# Shaping a minibinder against a Nocardioides Hpt domain

Target, an Hpt domain-containing protein from Nocardioides: MEAVDRAVLERLADELGDHEAVVEIVRGYLDLLPSRLDELDIDPATETGDEATRPRRLAAHTLKSGAMLLGASALAGAAEQVEHGGGSVEAVRVEARSAARDWRRWLANALARNPRHQ

Starting minibinder, 72 residues: SKTPREIHLDILKDSLSVIDEVIGELVPEQIEIVKRGIEEVEKYGSPEALKQVVFGVMKLEEPLDEWIVENN

Predicted complex (target, then binder):
Amino acid sequence: MEAVDRAVLERLADELGDHEAVVEIVRGYLDLLPSRLDELDIDPATETGDEATRPRRLAAHTLKSGAMLLGASALAGAAEQVEHGGGSVEAVRVEARSAARDWRRWLANALARNPRHQ
Amino acid sequence: SKTPREIHLDILKDSLSVIDEVIGELVPEQIEIVKRGIEEVEKYGSPEALKQVVFGVMKLEEPLDEWIVENN
Repeated sequence: MEAVDRAVLERLADELGDHEAVVEIVRGYLDLLPSRLDELDIDPATETGDEATRPRRLAAHTLKSGAMLLGASALAGAAEQVEHGGGSVEAVRVEARSAARDWRRWLANALARNPRHQ
Repeated sequence: SKTPREIHLDILKDSLSVIDEVIGELVPEQIEIVKRGIEEVEKYGSPEALKQVVFGVMKLEEPLDEWIVENN
């Protein structure tokens, strides 16, 4: 079973009228994914003057919403449980690895099917 | 059942609501810009406005301390 539903990505591209925008959105989400995962482990009370000024709840919600937008329902479910004080950060990491693999494969296929090297 | 536009807007509005609650006092003008974009999508269904909303939410989700320094 794939971690990313490609039909969700295609519907987003249709709604935006811009497949390139979805490529940029996916790339941007992948770039920020490691820092968002790290924020789930940070105790807010011990964090000062760094990237971790963002509350743990915001990081979990960010992972959930981005996953929903980009077709990773299992990742979204895991992040939602962590957002509400349950769940497992390790479960989020497992699902994020699976989604990231599928998002990277989708990006590679999108570039090959639509070579915009110009 | 919801349309793709309604689904996308629900996700983005929920994201903006949490962002506003957590950091809205730090970035009120940027929050307002995204809210106006959402209203434009709701009224006109503009793909350009929807793109602006998605990228606006993503920007607000970047590390806060870098964002605050950049905008002060």

The site is mostly helical, with nonpolar patches among charged side chains. At the start, binder helix 1 runs from target L12 and E15 past target M68, S65 and H61 to target L58. Binder helix 3 covers target L16, A21 and I25 and forms salt bridges with target D18 and R36.

All structures and outcomes here come from computed models of the complex, not from measurements. Each trial mutates the reference, the best design so far, beginning with the starting sequence. Target residues are always labelled as such; all others belong to the binder.

## The two contact helices

Trial 1. What does D14K+L50A+D65F+E66P do?

Prediction: It scores far below the reference. D14 originally hydrogen-bonds to target H61 and L50 rests against target E15 and L16, but the variant cannot be placed reliably. A smaller side chain at 50 or a helix-breaking proline at 66 could be responsible, though neither is isolated.

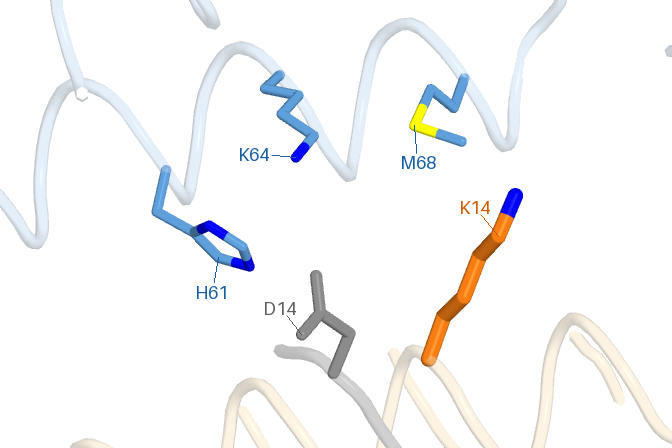
D14K overlaid on the earlier pose near target H61, K64 and M68, with the old side chain gray, the new one orange and target residues blue. Dashes in these pictures mark polar contacts in a single prediction; a bond that most other predictions lack is treated as absent in the text.

Trial 2. How does L60I+L64H fare?

Prediction: This pair also scores far below the reference. Neither leucine has a stable target contact, and the variant's placement is uncertain, so contacts do not explain the drop. The leucines may support the binder's own fold.

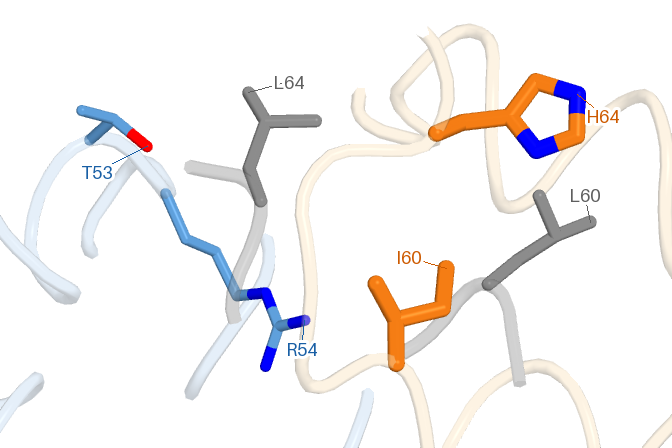
L60I+L64H overlaid on the earlier pose, with target T53 and R54.

Trial 3. What follows from K51I+E62Y?

Prediction: The variant scores far below the reference. K51 lies against target A21 and forms a salt bridge with target D18, while E62 only grazes target L32. No dependable binding arrangement emerges after the change. Isoleucine cannot pair with an acid, a plausible cost, but the bulky tyrosine may contribute too.

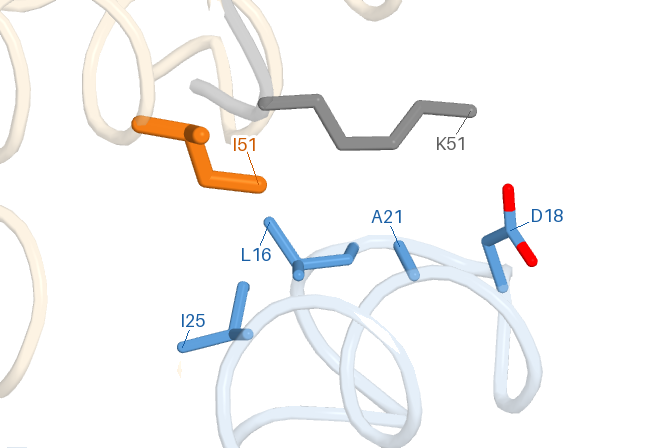
K51I overlaid on the earlier pose, with target L16, D18, A21 and I25.

Trial 4. What does V18N do alone?

Prediction: It scores far below the reference. V18 sits against target H61, whereas N18 finds no lasting partner. The binder shifts, and D14 trades its hydrogen bond to target H61 for a salt bridge with target K64. A nonpolar side chain probably suits the histidine ring better than an amide, which is costly to remove from water.

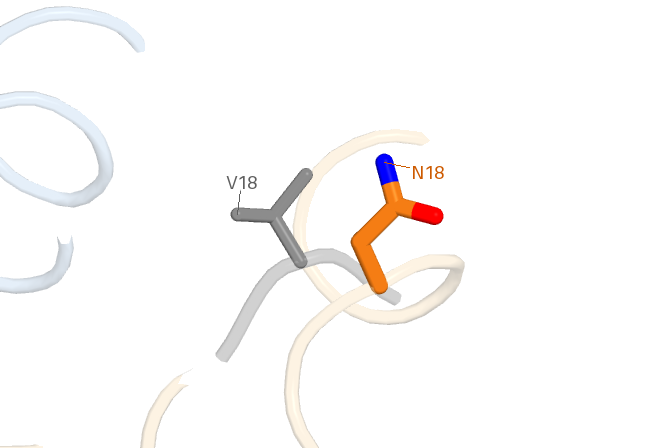
V18N, with the old binder overlaid on the new pose.

Trial 5. Where does D14N+V18A+E61K+E62S land?

Prediction: The set scores below the reference. In a shifted pose, A18 still meets target H61, but N14 loses the hydrogen bond to it and S62 has no regular contact. K61 lies against target L32, giving up glutamate's salt bridge with target R36 and its contact with target T62. A positive charge near that arginine may be part of the cost.

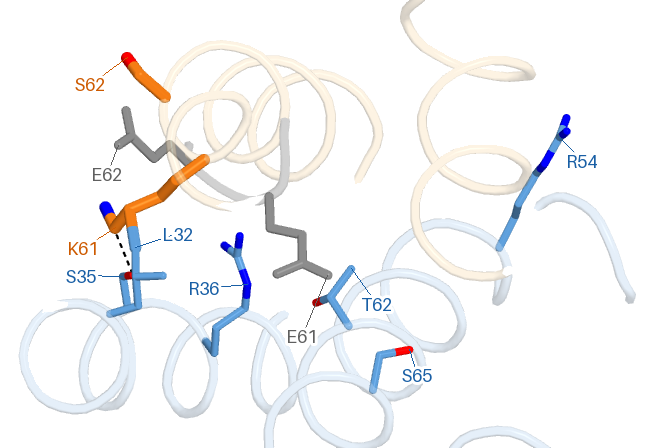
E61K+E62S with target L32, S35, R36, R54, T62 and S65.

## Around target E15 and L16

Trial 6. What is the effect of R5K+L64Y?

Prediction: The design scores far below the reference. R5 originally leans on target E15; the variant's contacts are too uncertain to read. Lysine preserves the charge, and both trials replacing L64 with a more polar ring fare badly. This suggests a need for that leucine without proving it.

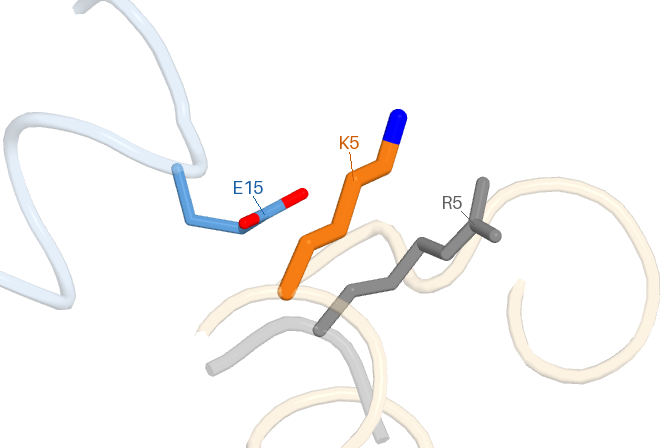
R5K overlaid on the earlier pose beside target E15.

Trial 7. How does L50K compare?

Prediction: This single mutation scores far below the reference. L50 covers target E15 and L16, and with lysine the model finds no convincing placement. Although lysine could in principle pair with the glutamate, nonpolar packing appears to matter more, consistent with trial 1, which includes L50A.

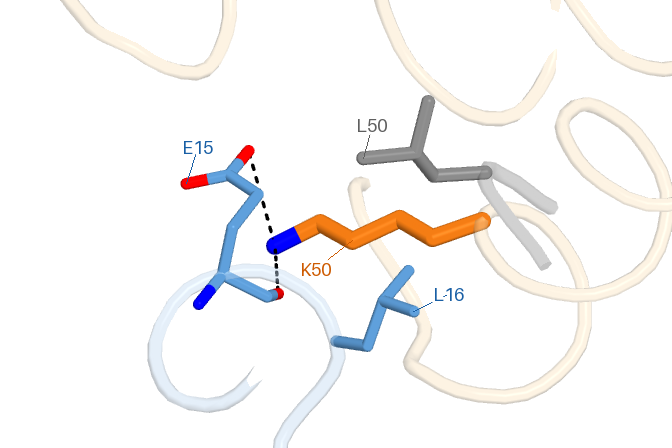
L50K with target E15 and L16.

## From target S65 to target L58

Trial 8. What happens with S15A+E61Q?

Prediction: The pair scores above the reference and is carried forward. A15 gives up serine's hydrogen bond to target S65. Q61 replaces the salt bridge to target R36 with a hydrogen bond, keeps target T62 and adds target L32. The binder shifts, bringing D65 and I68 against target E39 and breaking the bridge from E21 to target R57. Broader packing may outweigh the lost polar pairs, though neither mutation can take sole credit.

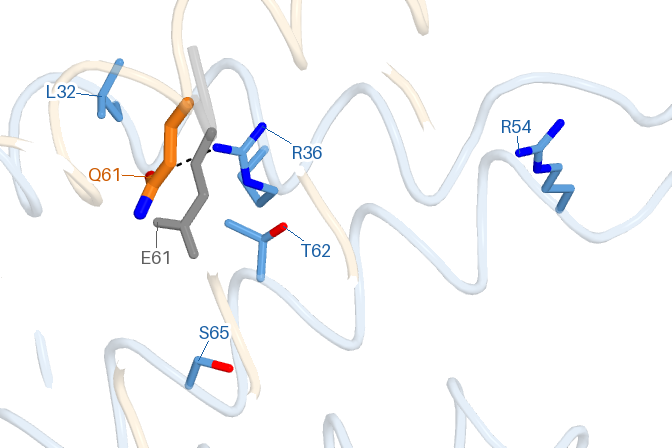
E61Q with target L32, R36, R54, T62 and S65.

Trial 9. What does L12I+A15K change?

Prediction: It scores about level with the reference and is not kept. I12 loses leucine's marginal contact with target L69. Like alanine, K15 only skims target H61 and S65, now also brushing target T62. Such light contacts may explain why a long, charged side chain is tolerated.

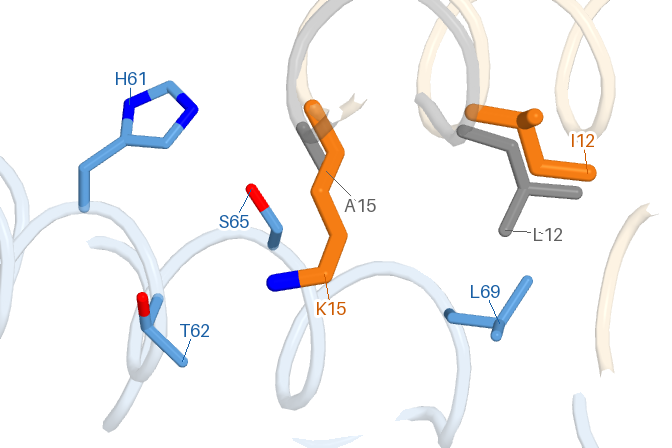
L12I+A15K with target H61, T62, S65 and L69.

Trial 10. How does R5I+V22L turn out?

Prediction: The variant scores below the reference. I5 still touches target E15 and makes a backbone hydrogen bond to it, but loses the salt bridge R5 makes in the reference. L22 reaches beyond target L58 to target R54 and R57, while I68 loses target L58. Either the missing charge or the extra bulk could be at fault.

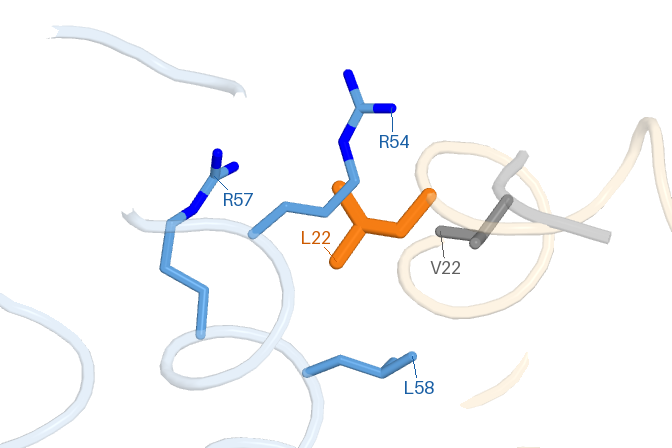
V22L with target R54, R57 and L58.

## Along binder helix 3

Trial 11. What comes of D14N+F55K?

Prediction: The two score about the same as the reference, which stays. N14 loses the hydrogen bond to target H61. F55 covers target A21, E24 and I25, whereas K55 only brushes the first two. The contacts do not explain this tolerance, although lysine may gain something from the nearby acid.

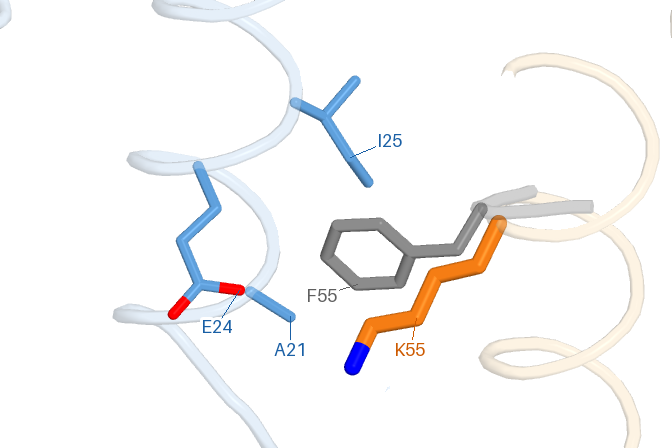
F55K with target A21, E24 and I25.

Trial 12. Where does A15S+V54I stand?

Prediction: It scores roughly even with the reference and is set aside. The restored serine does not recover its hydrogen bond to target S65. I54 keeps target I25 and adds target L16, while F55 loses target A21. There seems to be room for an extra carbon at 54, with no evident reward.

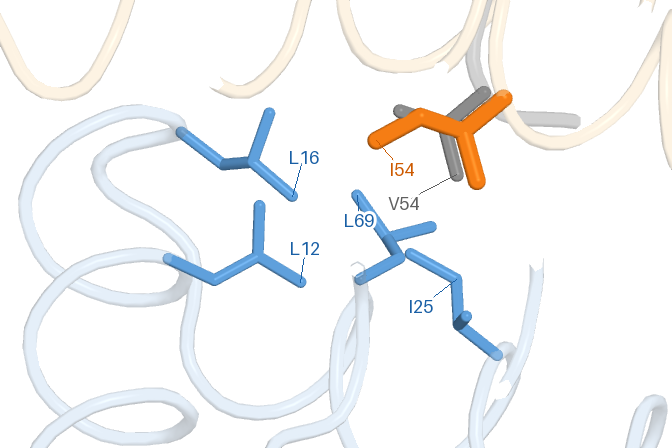
V54I with target L12, L16, I25 and L69.

Trial 13. What does Q61Y+D65H+I68L+N72Q do?

Prediction: This set scores about level too, so the reference holds. Y61 keeps target L32 and T62 but loses the hydrogen bond to target R36. H65 gives up a salt bridge with that arginine, yet replaces a close approach between two acids with a hydrogen bond to target E39. L68 preserves isoleucine's contacts, and Q72 keeps target I42 but loses target P55. Gains and losses may cancel.

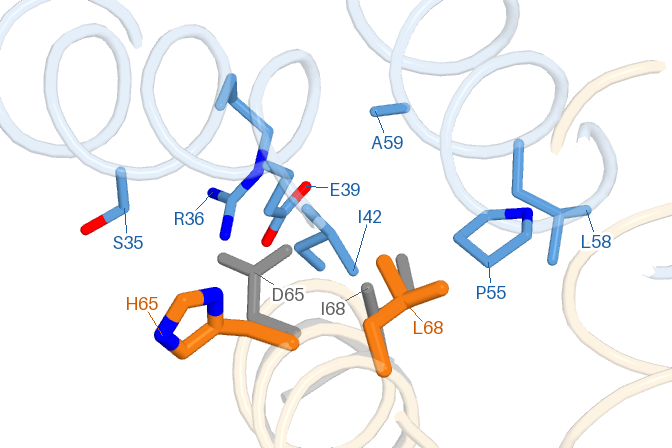
D65H+I68L with target S35, R36, E39, I42, P55, L58 and A59.

## Along binder helix 1

Trial 14. How does H8I+E21D+Q30E+G37N fare?

Prediction: It scores above the reference, and all four mutations are carried forward. I8 retains histidine's contacts with target L12 and E15, though not target L69. D21 just reaches target R54, and positions 30 and 37 in helix 2 stay off the interface. Elsewhere, P4 settles against target R11 and E15, and W67 against target R54. Isoleucine may suit target L12 better, and replacing glycine may steady helix 2, but the effects are not separated.

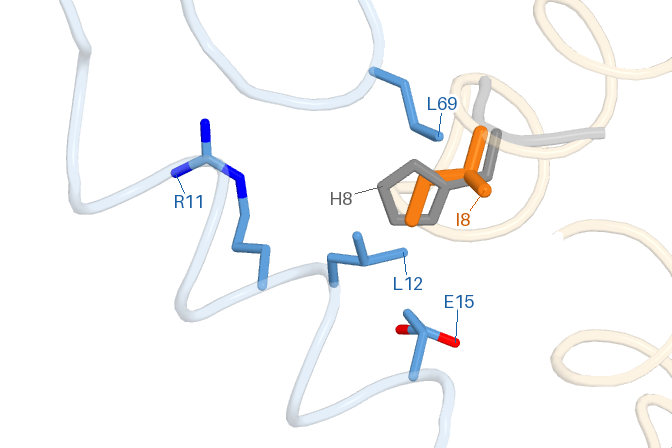
H8I with target R11, L12, E15 and L69.

Trial 15. What is the result of I11L+V22W?

Prediction: Together they score below the reference. I11 spans target S65, M68 and L69, while L11 holds only target M68. W22 keeps valine's contact with target L58 and adds target R54, which W67 loses. Both trials enlarging V22 do worse, suggesting limited room, but each includes another mutation, and the altered branching at 11 could matter as much.

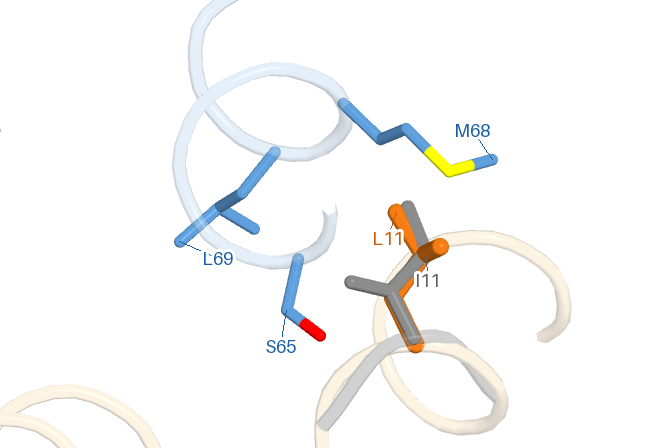
I11L with target S65, M68 and L69.

Trial 16. What does the charge reversal D21R do?

Prediction: It scores on a par with the reference and is not adopted. A glancing contact with target R54 becomes one with target A52, and W67 loses target R54. Charge at this peripheral position appears to matter little.

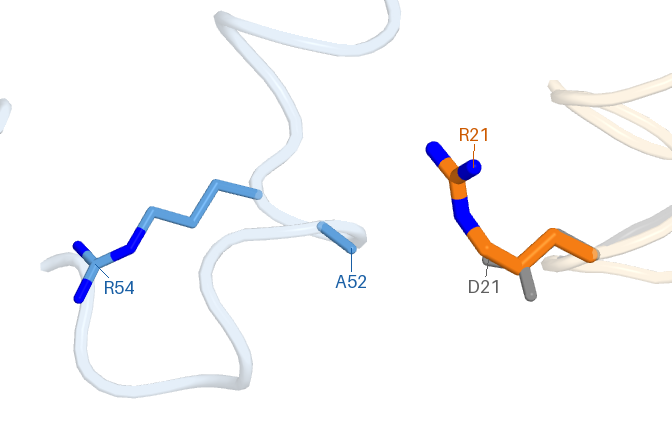
D21R with target A52 and R54.

## The C-terminal half of binder helix 3

Trial 17. What happens with P63S?

Prediction: The variant scores above the reference and replaces it. Neither proline nor serine makes a sustained target contact here. However, M58 and Q61 now both meet target Y29, with Q61 hydrogen-bonding to it, while W67 loses target L58. Proline lacks the backbone NH used in helical hydrogen bonds, so its removal probably lets helix 3 seat better.

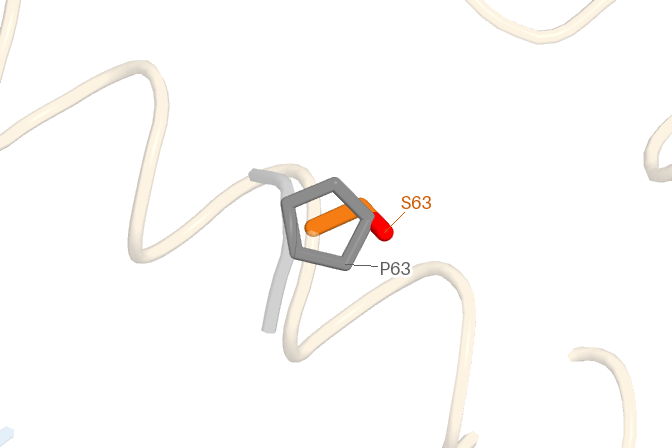
P63S in the binder.

Trial 18. How does R5L+V54L+D65N+I68L compare?

Prediction: The combination scores below the reference. Position 5 remains in faint contact with target E15, and L54 extends from target I25 to target L12 and L69. N65 hydrogen-bonds to target E39 but loses the salt bridge with target R36, and L68 loses target E39. M58 and Q61 both lose target Y29. Leucine at 54 may change how the helix sits, though any of the four could contribute.

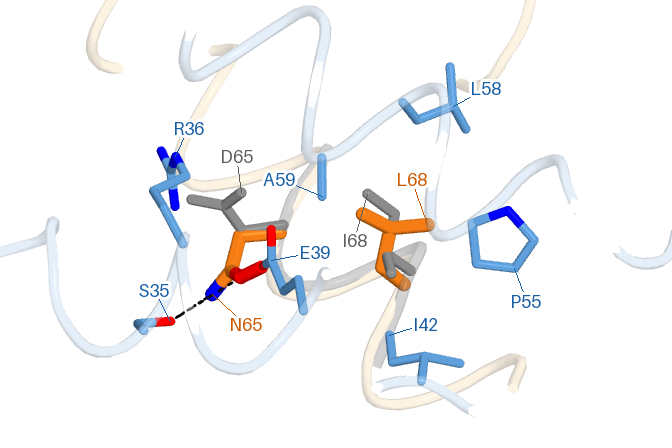
D65N+I68L with target S35, R36, E39, I42, P55, L58 and A59.

## The whole interface

The best design comes from trial 17. It carries H8I+S15A+E21D+Q30E+G37N+E61Q+P63S, scores far above the start and has a confidently predicted interface.

Final sequence: SKTPREIILDILKDALSVIDDVIGELVPEEIEIVKRNIEEVEKYGSPEALKQVVFGVMKLQESLDEWIVENN

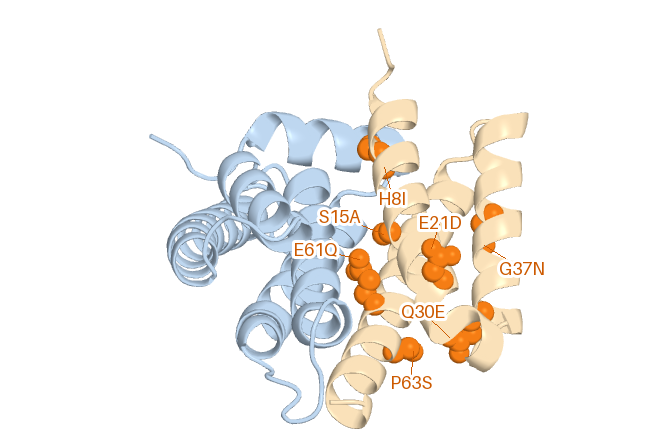
The final complex, with the target pale blue, the binder pale orange and side chains that differ from the start as orange spheres.

On helix 1, the predictions favor a stripe of branched nonpolar side chains: I8 on target L12, I11 on target M68 and L69, V18 on target H61 and V22 on target L58. On helix 3, they favor nonpolar L50, V54 and M58 across target L16, I25 and Y29, with neutral, polar Q61 hydrogen-bonding to that tyrosine and I68 reaching target P55 and L58. K51 and D65 supply opposite charges for target D18 and R36. Positions 15, 21 and 55 appear more permissive.

Single mutations give the clearest advice: the predictions disfavor polar asparagine at 18, charged lysine at 50 and proline within the helix at 63. Combined mutations add more tentative warnings against enlarging V22, removing K51, placing lysine at 61 or replacing L64 with a ring. Overall, predicted binding benefits from well-fitting nonpolar side chains on uninterrupted helices, and extra contacts alone do not guarantee a gain.